# Designing a minibinder for MinC

The target is the probable septum site-determining protein MinC from Bacillota.

Target sequence: MTHSLINFKGRKDGISIYIEEGSFQAIKDQLDIKIKNAGEFFKGAKVISIKGQKLTVEEVEELKEIIKNKYRMTIEDNEQEQEENKMEDIDPDLEAVPFIGIHEGSTKFIKTTVRSGQIIEYDGNVVVIGDINPGGMVVAKGNIVVLGSLRGIANAGSDGNRESIVAAFSLQPTQLRIADVIARKPDEDIQAPKWPEIARVYKDAVIIEPYLLKK

Starting binder: GLTREELEEMMRQFLAFLPIFEELLEIAEENEELRAFIIAMILIFEDMIEEFREIEDPDELEEAMEDDMEEFREVFRRFFERVREEEEEDR

Here is the predicted structure of the unmutated complex.
Amino acid sequence: MTHSLINFKGRKDGISIYIEEGSFQAIKDQLDIKIKNAGEFFKGAKVISIKGQKLTVEEVEELKEIIKNKYRMTIEDNEQEQEENKMEDIDPDLEAVPFIGIHEGSTKFIKTTVRSGQIIEYDGNVVVIGDINPGGMVVAKGNIVVLGSLRGIANAGSDGNRESIVAAFSLQPTQLRIADVIARKPDEDIQAPKWPEIARVYKDAVIIEPYLLKK
Amino acid sequence: GLTREELEEMMRQFLAFLPIFEELLEIAEENEELRAFIIAMILIFEDMIEEFREIEDPDELEEAMEDDMEEFREVFRRFFERVREEEEEDR
């Protein structure tokens, strides 16, 4: 498969676009695909720089026009920026935490809400694109990721794999189980934090991270 | 407010979502709306990383992270509404 010739990187004030070596037509084709795929979600987003090897001034201007006119992004008129050496922008102590759960296995996508009385069971990872309502249940031998509100029951690592996780954009389960470790709904006055959360096993208990957020 | 060390721990835990989204992007190649959503989330995560590196004042950093999380929820909400609309049309 063709390697990516155009990559988006988030920056403080917007998006930096990095362009690898390749034909200008191939770069434009990939730009069209990436913006088409993400364009509605990035409407109004700012592109703060376009960094690339061996692009002519005319080629850079054409890319800017495509970005502005076809995809409704804005472009700040910034100086060109050297991009090597900036790769140490990420503090090694702040590296992303590795995904600790099952590192292989198939993943099932559920593109609907799991409603009361519904049970989804799968011999791998489960990603729910929607909610798990009270009374709904997901059982996975691997990880469970809910791109929505988990308000029902999630049972990850159902074969005993304590390295499995349950992640949700709003983690308010009626019951949460990872392998042989069960956690139940806390007092009803606890509100879901406004942040996505990950549940995992630590020292024989299910813990919820980030732990320091209270809302 | 939170201290910078508390914000660092929160950031590290929140960044555990990033590899999940990167893996989901590879799996969801056929679904343009899901891919667009995942890309948007990844870009917001990368912006949060940049802010953490560039903003030294913990109160200012906390506010920036909260603003990013509000955008995160907004992008998620828009995607989620589209998923629900598709469910209703398929019934």

All structures here are modeled, so every effect on binding is a prediction, not a measurement.

## Helices 1 and 3

Round 1. What does E23R do in the binder's helix 1?

Result: It is predicted to leave binding about the same. Neither version docks convincingly, so there are no reliable contacts to compare. The starting binder remains the working design.

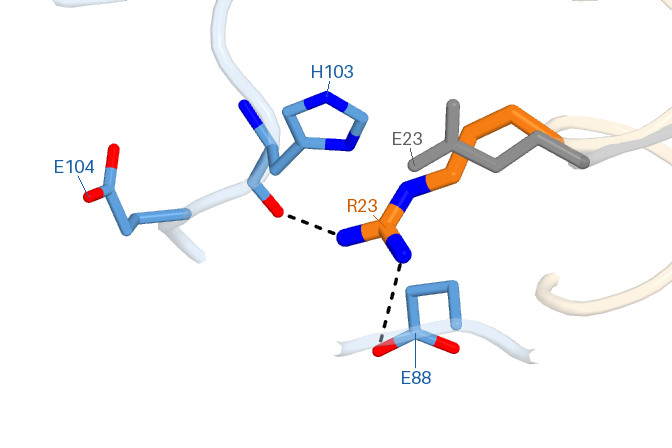
E23R near target Glu88, His103 and Glu104, with old side chains gray, new ones orange and target residues blue. These views use one predicted model apiece and draw its polar contacts as dashes; the text follows the consensus of the predictions, so the two can differ.

Round 2. What about F76R/F80L in helix 3?

Result: The pair is predicted to boost binding greatly and enters the working design. The binder now docks in a defined way. Its Arg76 lies against target Ile129 and Gly130, forms a salt bridge with Asp131 and hydrogen-bonds to the Leu147 backbone, while its Leu80 meets target Lys111. Phenylalanine cannot make those polar bonds, though the two changes share the credit.

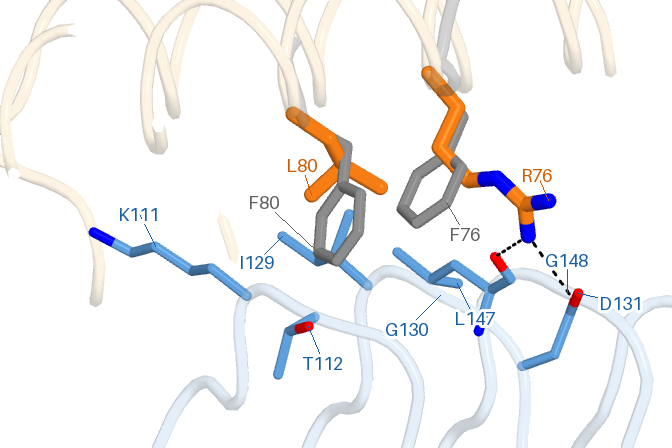
F76R/F80L with target Lys111, Ile129, Asp131 and Leu147.

Round 3. How does E23R/F79Y fare on this background?

Result: It is expected to help, and both changes stay. As the binder shifts, position 23 gives up target Phe99, Gly101, His103 and a backbone hydrogen bond to Ile102, and now simply rests against Ile102. Binder Tyr79 touches target Lys111 and Ile129, as phenylalanine did. These contacts do not explain the gain.

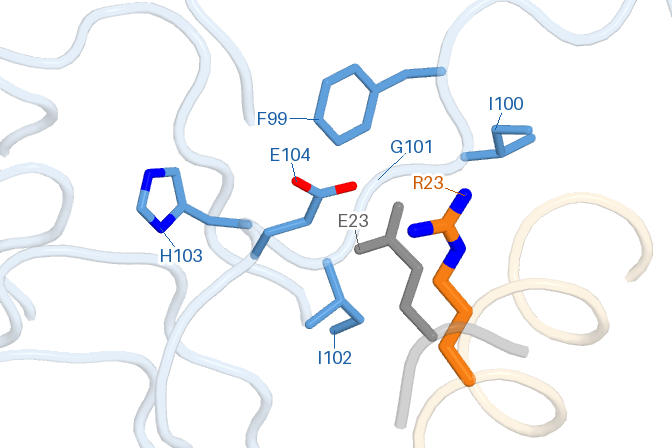
E23R beside the target loop from Phe99 to Glu104.

Round 4. What follows from F17E in helix 1?

Result: Binding is predicted to weaken sharply, and the change is dropped. Binder Phe17 sits among target Ala167, Phe169, Pro196, Glu197 and Ile198, whereas glutamate finds no lasting partner. Binder Phe14 also loses target Trp195 and Pro196. A negative charge probably cannot settle into this mostly nonpolar patch.

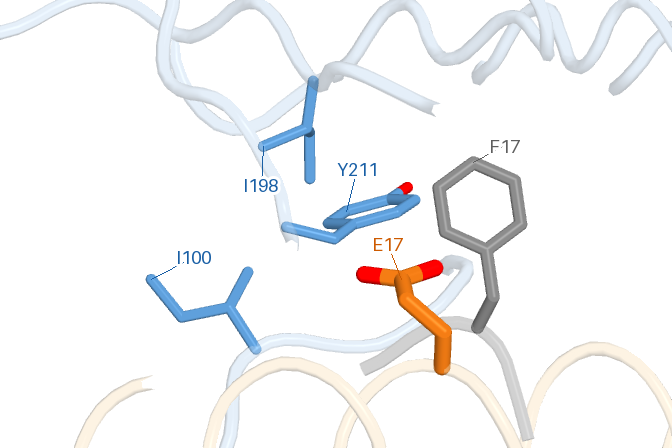
F17E with target Ile100, Ile198 and Tyr211.

Round 5. What is the effect of I39L/R76N, in helices 2 and 3?

Result: The pair is predicted to be very harmful and is discarded. Binder Asn76 keeps the hydrogen bond to target Leu147 but loses Ile129, Gly130 and the Asp131 salt bridge, plausibly because it is short and neutral. Binder Leu39 gains target Asn37, while binder Phe45 and Phe72 lose nonpolar contacts. Neither change is tested alone.

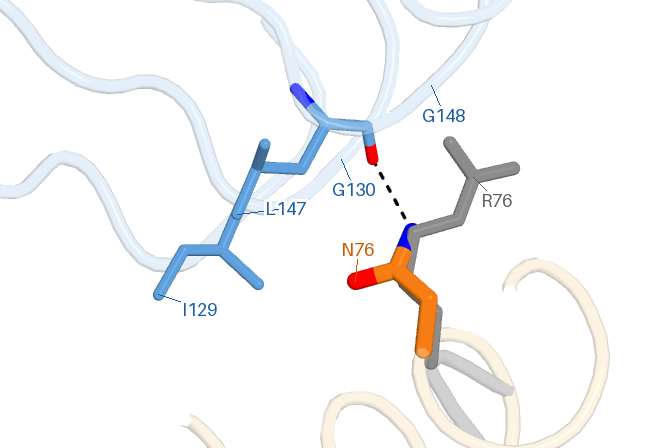
R76N with target Ile129, Gly130 and Leu147.

## Helix 1 and the target's C-terminal stretch

Round 6. What does the charge reversal E9R do?

Result: It is predicted to strengthen binding and joins the working design. Binder Glu9 touches target Pro210 and Leu212 but sits near the similarly charged Glu209. Arginine holds no steady contact here, so relief of repulsion is the likely benefit. Binder Gln13 also gains a hydrogen bond to the target's Ile198 backbone.

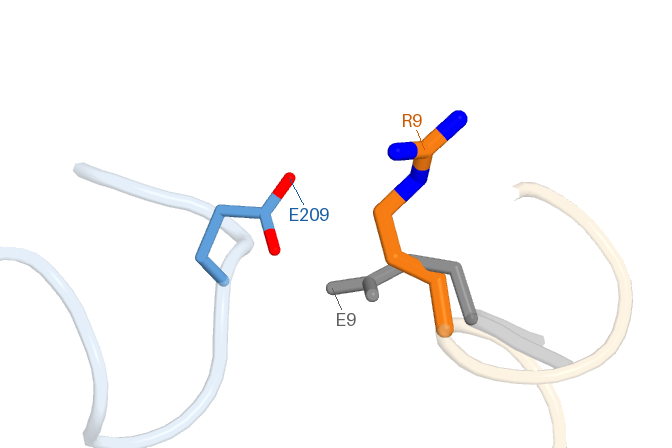
E9R near target Glu209.

Round 7. How does R12L/F17R/F45Y compare?

Result: It is predicted to diminish binding severely and is rejected. Binder Arg17 hydrogen-bonds to the backbone of target Pro196, Glu197 and Glu209 but loses Ala167 and Phe169. Binder Tyr45 loses target Phe169 and only grazes Pro196, and Leu12 sheds arginine's faint contacts. Blame is shared, but alongside round 4 this suggests that position 17 suits a nonpolar ring better than either charge.

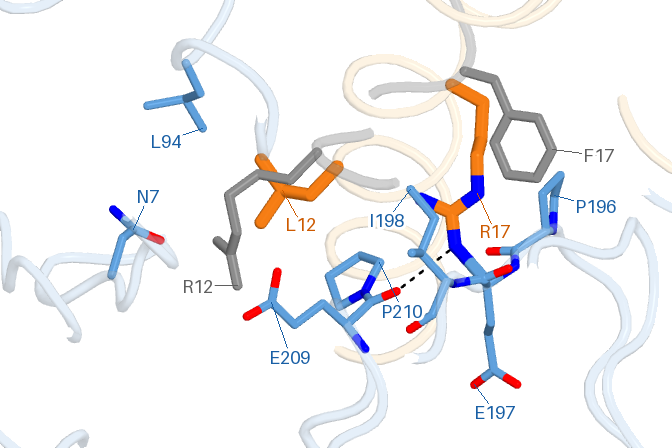
R12L/F17R with target Pro196, Glu197, Ile198 and Glu209.

Round 8. What happens with M10V/L24F in helix 1?

Result: The pair is expected to hurt and is not kept. Binder Val10 adds target Leu212 to its Trp195 contact, and binder Phe24 adds Val145 to Phe109 and Val127. However, the binder shifts, its Ile20 loses Val145 and its Gln13 loses the backbone bond. The larger ring may merely displace a neighbor.

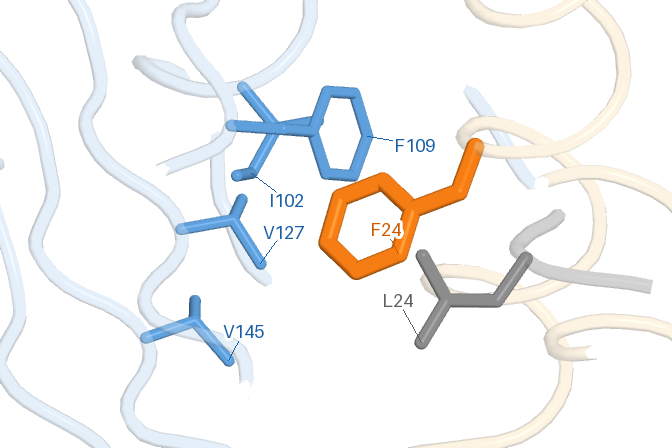
L24F with target Phe109, Val127 and Val145.

Round 9. What comes of R12Y/L18T/R53V?

Result: Binding is predicted to weaken, so the working design stands. Binder Tyr12 reaches target Phe41, Pro210 and Lys214, but the smaller, polar Thr18 loses leucine's contact with Phe41. Position 53 stays off the target. Binder Met41 also leaves target Phe169, and the nonpolar losses may outweigh the gains.

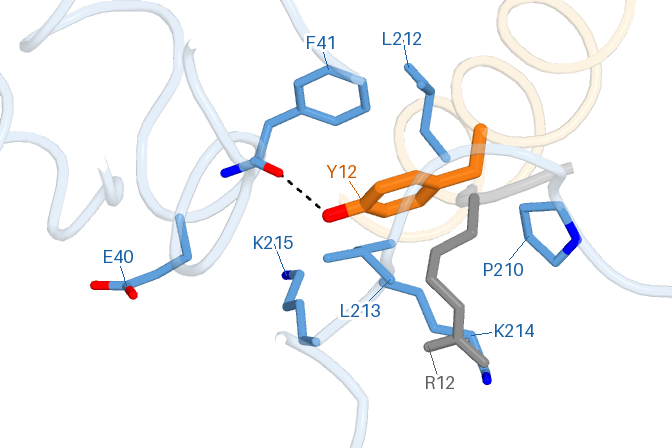
R12Y with target Phe41, Pro210 and Lys214.

Round 10. And R9H/L18S?

Result: This pair is predicted to be harmful and is set aside. Binder His9, like arginine, has no lasting partner, while Ser18 loses target Phe41. Binder Glu62 and Glu66 both leave target Trp195. Both small polar replacements of Leu18 accompany a setback, hinting that leucine matters, though neither is isolated.

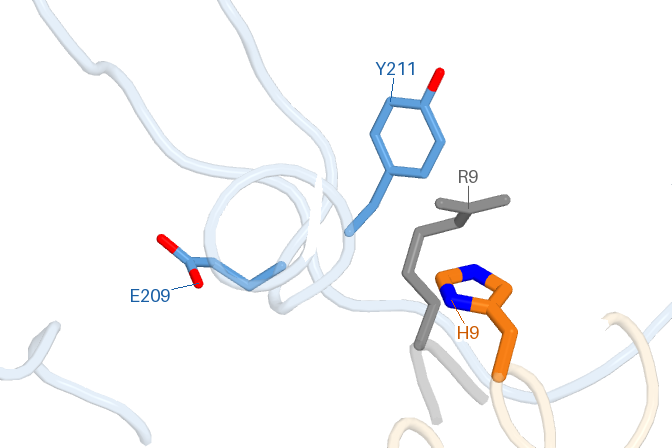
R9H near target Glu209 and Tyr211.

Round 11. What does Q13V/L24F do?

Result: It is predicted to be harmless but no improvement, and is not adopted. Binder Val13 trades glutamine's backbone hydrogen bond for close contact with target Ile198 and Glu209, retaining Pro210. Binder Phe24 again takes target Val145 from Ile20. A gain and a loss may cancel.

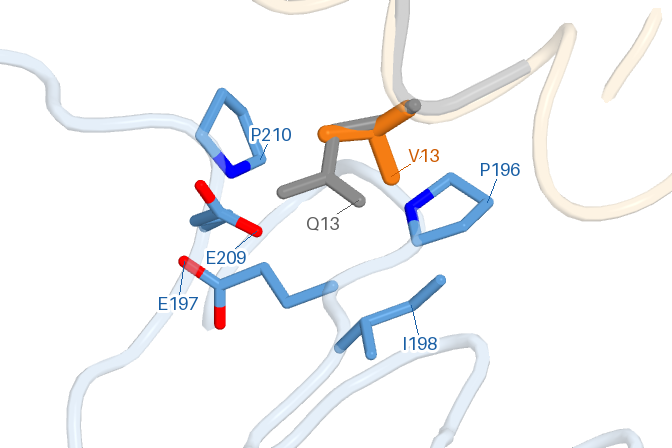
Q13V with target Ile198, Glu209 and Pro210.

## Helix 2 and the broader nonpolar face

Round 12. How does I42V/L43M in helix 2 fare?

Result: Predicted binding is essentially unchanged, and the pair is left out. Binder Ile42 touches target Phe41 and Leu43 brushes it, while neither replacement holds on. These particular contacts seem dispensable.

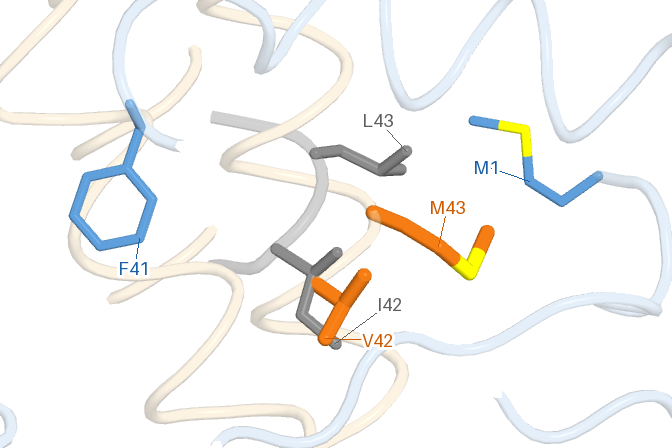
I42V/L43M near target Met1 and Phe41.

Round 13. What is the effect of Q13V/I27A/D68A?

Result: The trio is predicted to boost binding and becomes part of the working design. Binder Val13 replaces glutamine's hydrogen bond with a fit among target Pro196, Ile198, Glu209 and Pro210, a largely nonpolar site that should suit it. Binder Ala27 keeps target Thr107 and Phe109, and position 68 still has no partner. Binder Glu6 and Arg9 gain backbone hydrogen bonds to target Leu213 and Tyr211, respectively. Those bonds also appear in round 11, so valine may encourage them, but the overall gain belongs to all three changes.

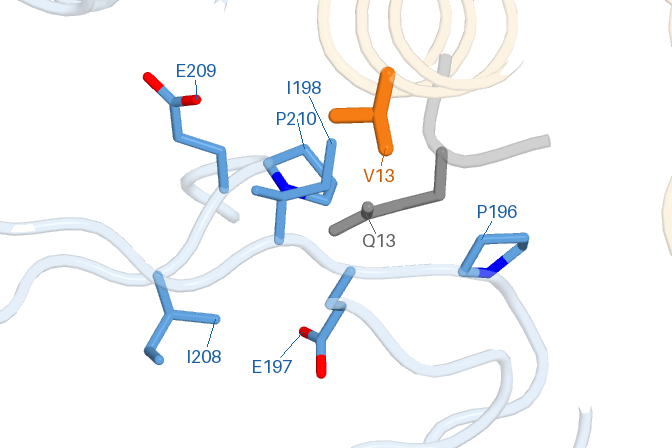
Q13V with target Pro196, Ile198, Glu209 and Pro210.

Round 14. What about F21Y/L24F?

Result: The pair is predicted to diminish binding and is dropped. Binder Phe24 extends to target Ile102, Val145 and Leu147, again at the cost of Ile20's contact. Binder Tyr21 only skims target Phe169, which phenylalanine rests against, and binder Phe45 loses Pro196. The added hydroxyl may fit poorly on this nonpolar surface.

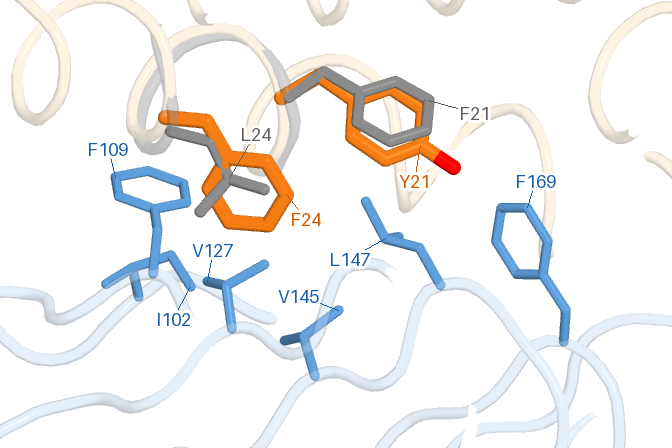
F21Y/L24F with target Phe109, Val145, Leu147 and Phe169.

## Around target Trp195 and Pro210

Round 15. What does M10L/V13I/E66G do?

Result: It is expected to make little difference and is not kept. Binder Leu10 holds target Trp195 and Pro210 but loses Leu212, Ile13 loses target Ile198, and Gly66 gives up a salt bridge with target Lys194. These contacts appear not to be essential.

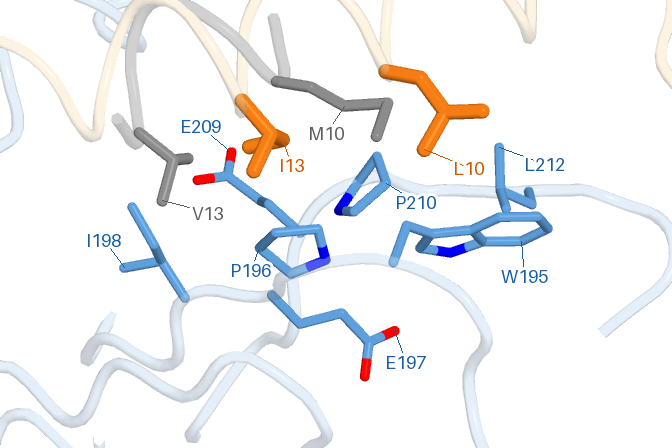
M10L/V13I with target Trp195, Ile198, Pro210 and Leu212.

Round 16. How does R9Y/F14A compare?

Result: The pair is predicted to be neutral, leaving the working design as it is. Binder Tyr9 keeps arginine's bond to the target's Tyr211 backbone, hydrogen-bonds to Glu209 and lies along Glu209 through Leu212. Binder Ala14 touches target Trp195 in place of Pro196, and binder Glu6 loses its backbone bond. The new contacts may just offset the lost ones.

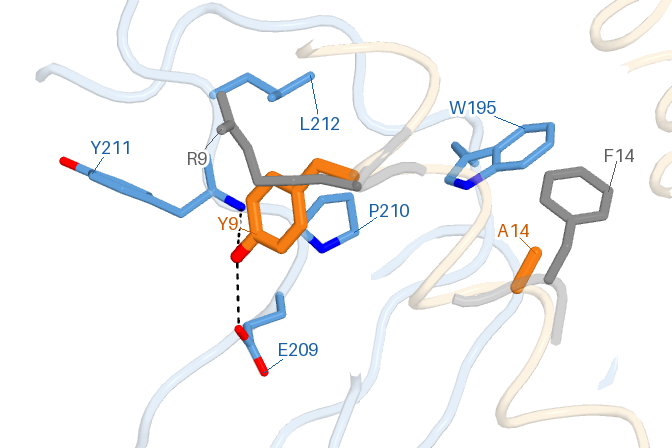
R9Y/F14A with target Trp195 and Glu209 through Leu212.

Round 17. What follows from M10V/F21Y?

Result: It is expected to hurt and is rejected. Binder Val10 keeps methionine's partners, target Trp195, Pro210 and Leu212. As in round 14, binder Tyr21 loosens against target Phe169 and binder Phe45 loses Pro196. That repetition casts suspicion on tyrosine, but M10V also features in the setback of round 8.

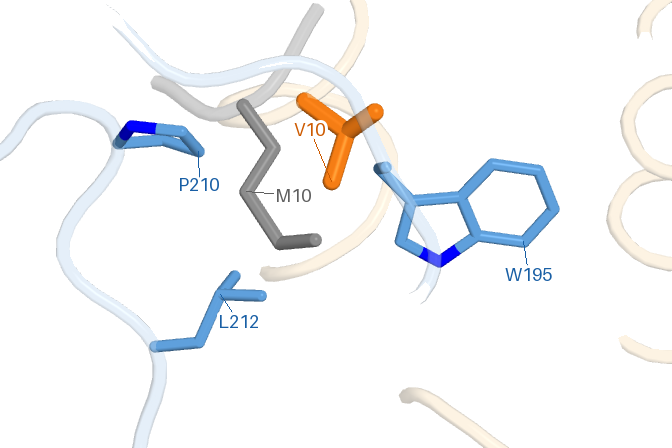
M10V with target Trp195, Pro210 and Leu212.

## What MinC wants from a binder

The best design comes from round 13 and carries E9R/Q13V/E23R/I27A/D68A/F76R/F79Y/F80L. It is predicted to bind far better than the starting binder, with a confidently modeled interface.

Final binder: GLTREELERMMRVFLAFLPIFERLLEAAEENEELRAFIIAMILIFEDMIEEFREIEDPDELEEAMEDAMEEFREVRRRYLERVREEEEEDR

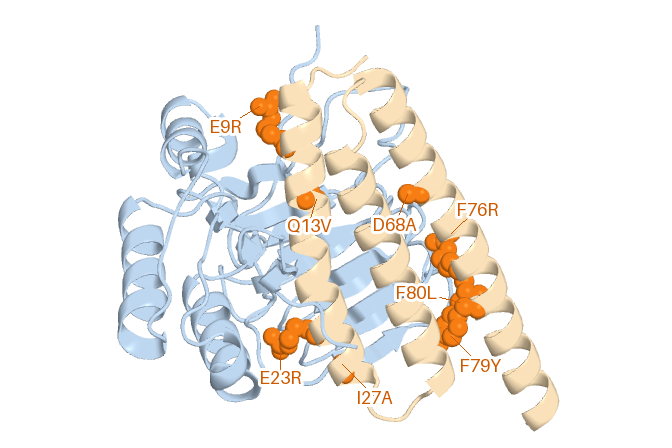
The final complex, with the target pale blue, the binder pale orange and side chains that differ from the start as orange spheres.

The predictions favor a broad nonpolar face. Binder Phe17 covers target Ala167, Phe169, Pro196 and Ile198, and binder Phe21, Met41, Phe45, Met69 and Phe72 also gather around Phe169. Nearby, binder Met10 and Val13 supply aliphatic side chains against target Pro210 and its surroundings. Binder Ile20 meets target Val145, while binder Leu24 and Ala27 lie on target Phe109.

On helix 3, they favor a long, positive side chain at position 76, where arginine reaches both target Asp131 and the Leu147 backbone, with binder Tyr79 and Leu80 against target Ile129. At binder position 9, near target Glu209, arginine is preferred to glutamate, and tyrosine appears tolerable.

The predictions argue most clearly against glutamate at binder position 17. With less certainty, because the changes come in groups, they also disfavor arginine at 17, asparagine at 76, tyrosine at 21 or 45, valine at 10 and small polar residues at 18. Phenylalanine at 24 touches more of the target yet never features in an improvement, so extra contacts alone are a poor guide to predicted binding.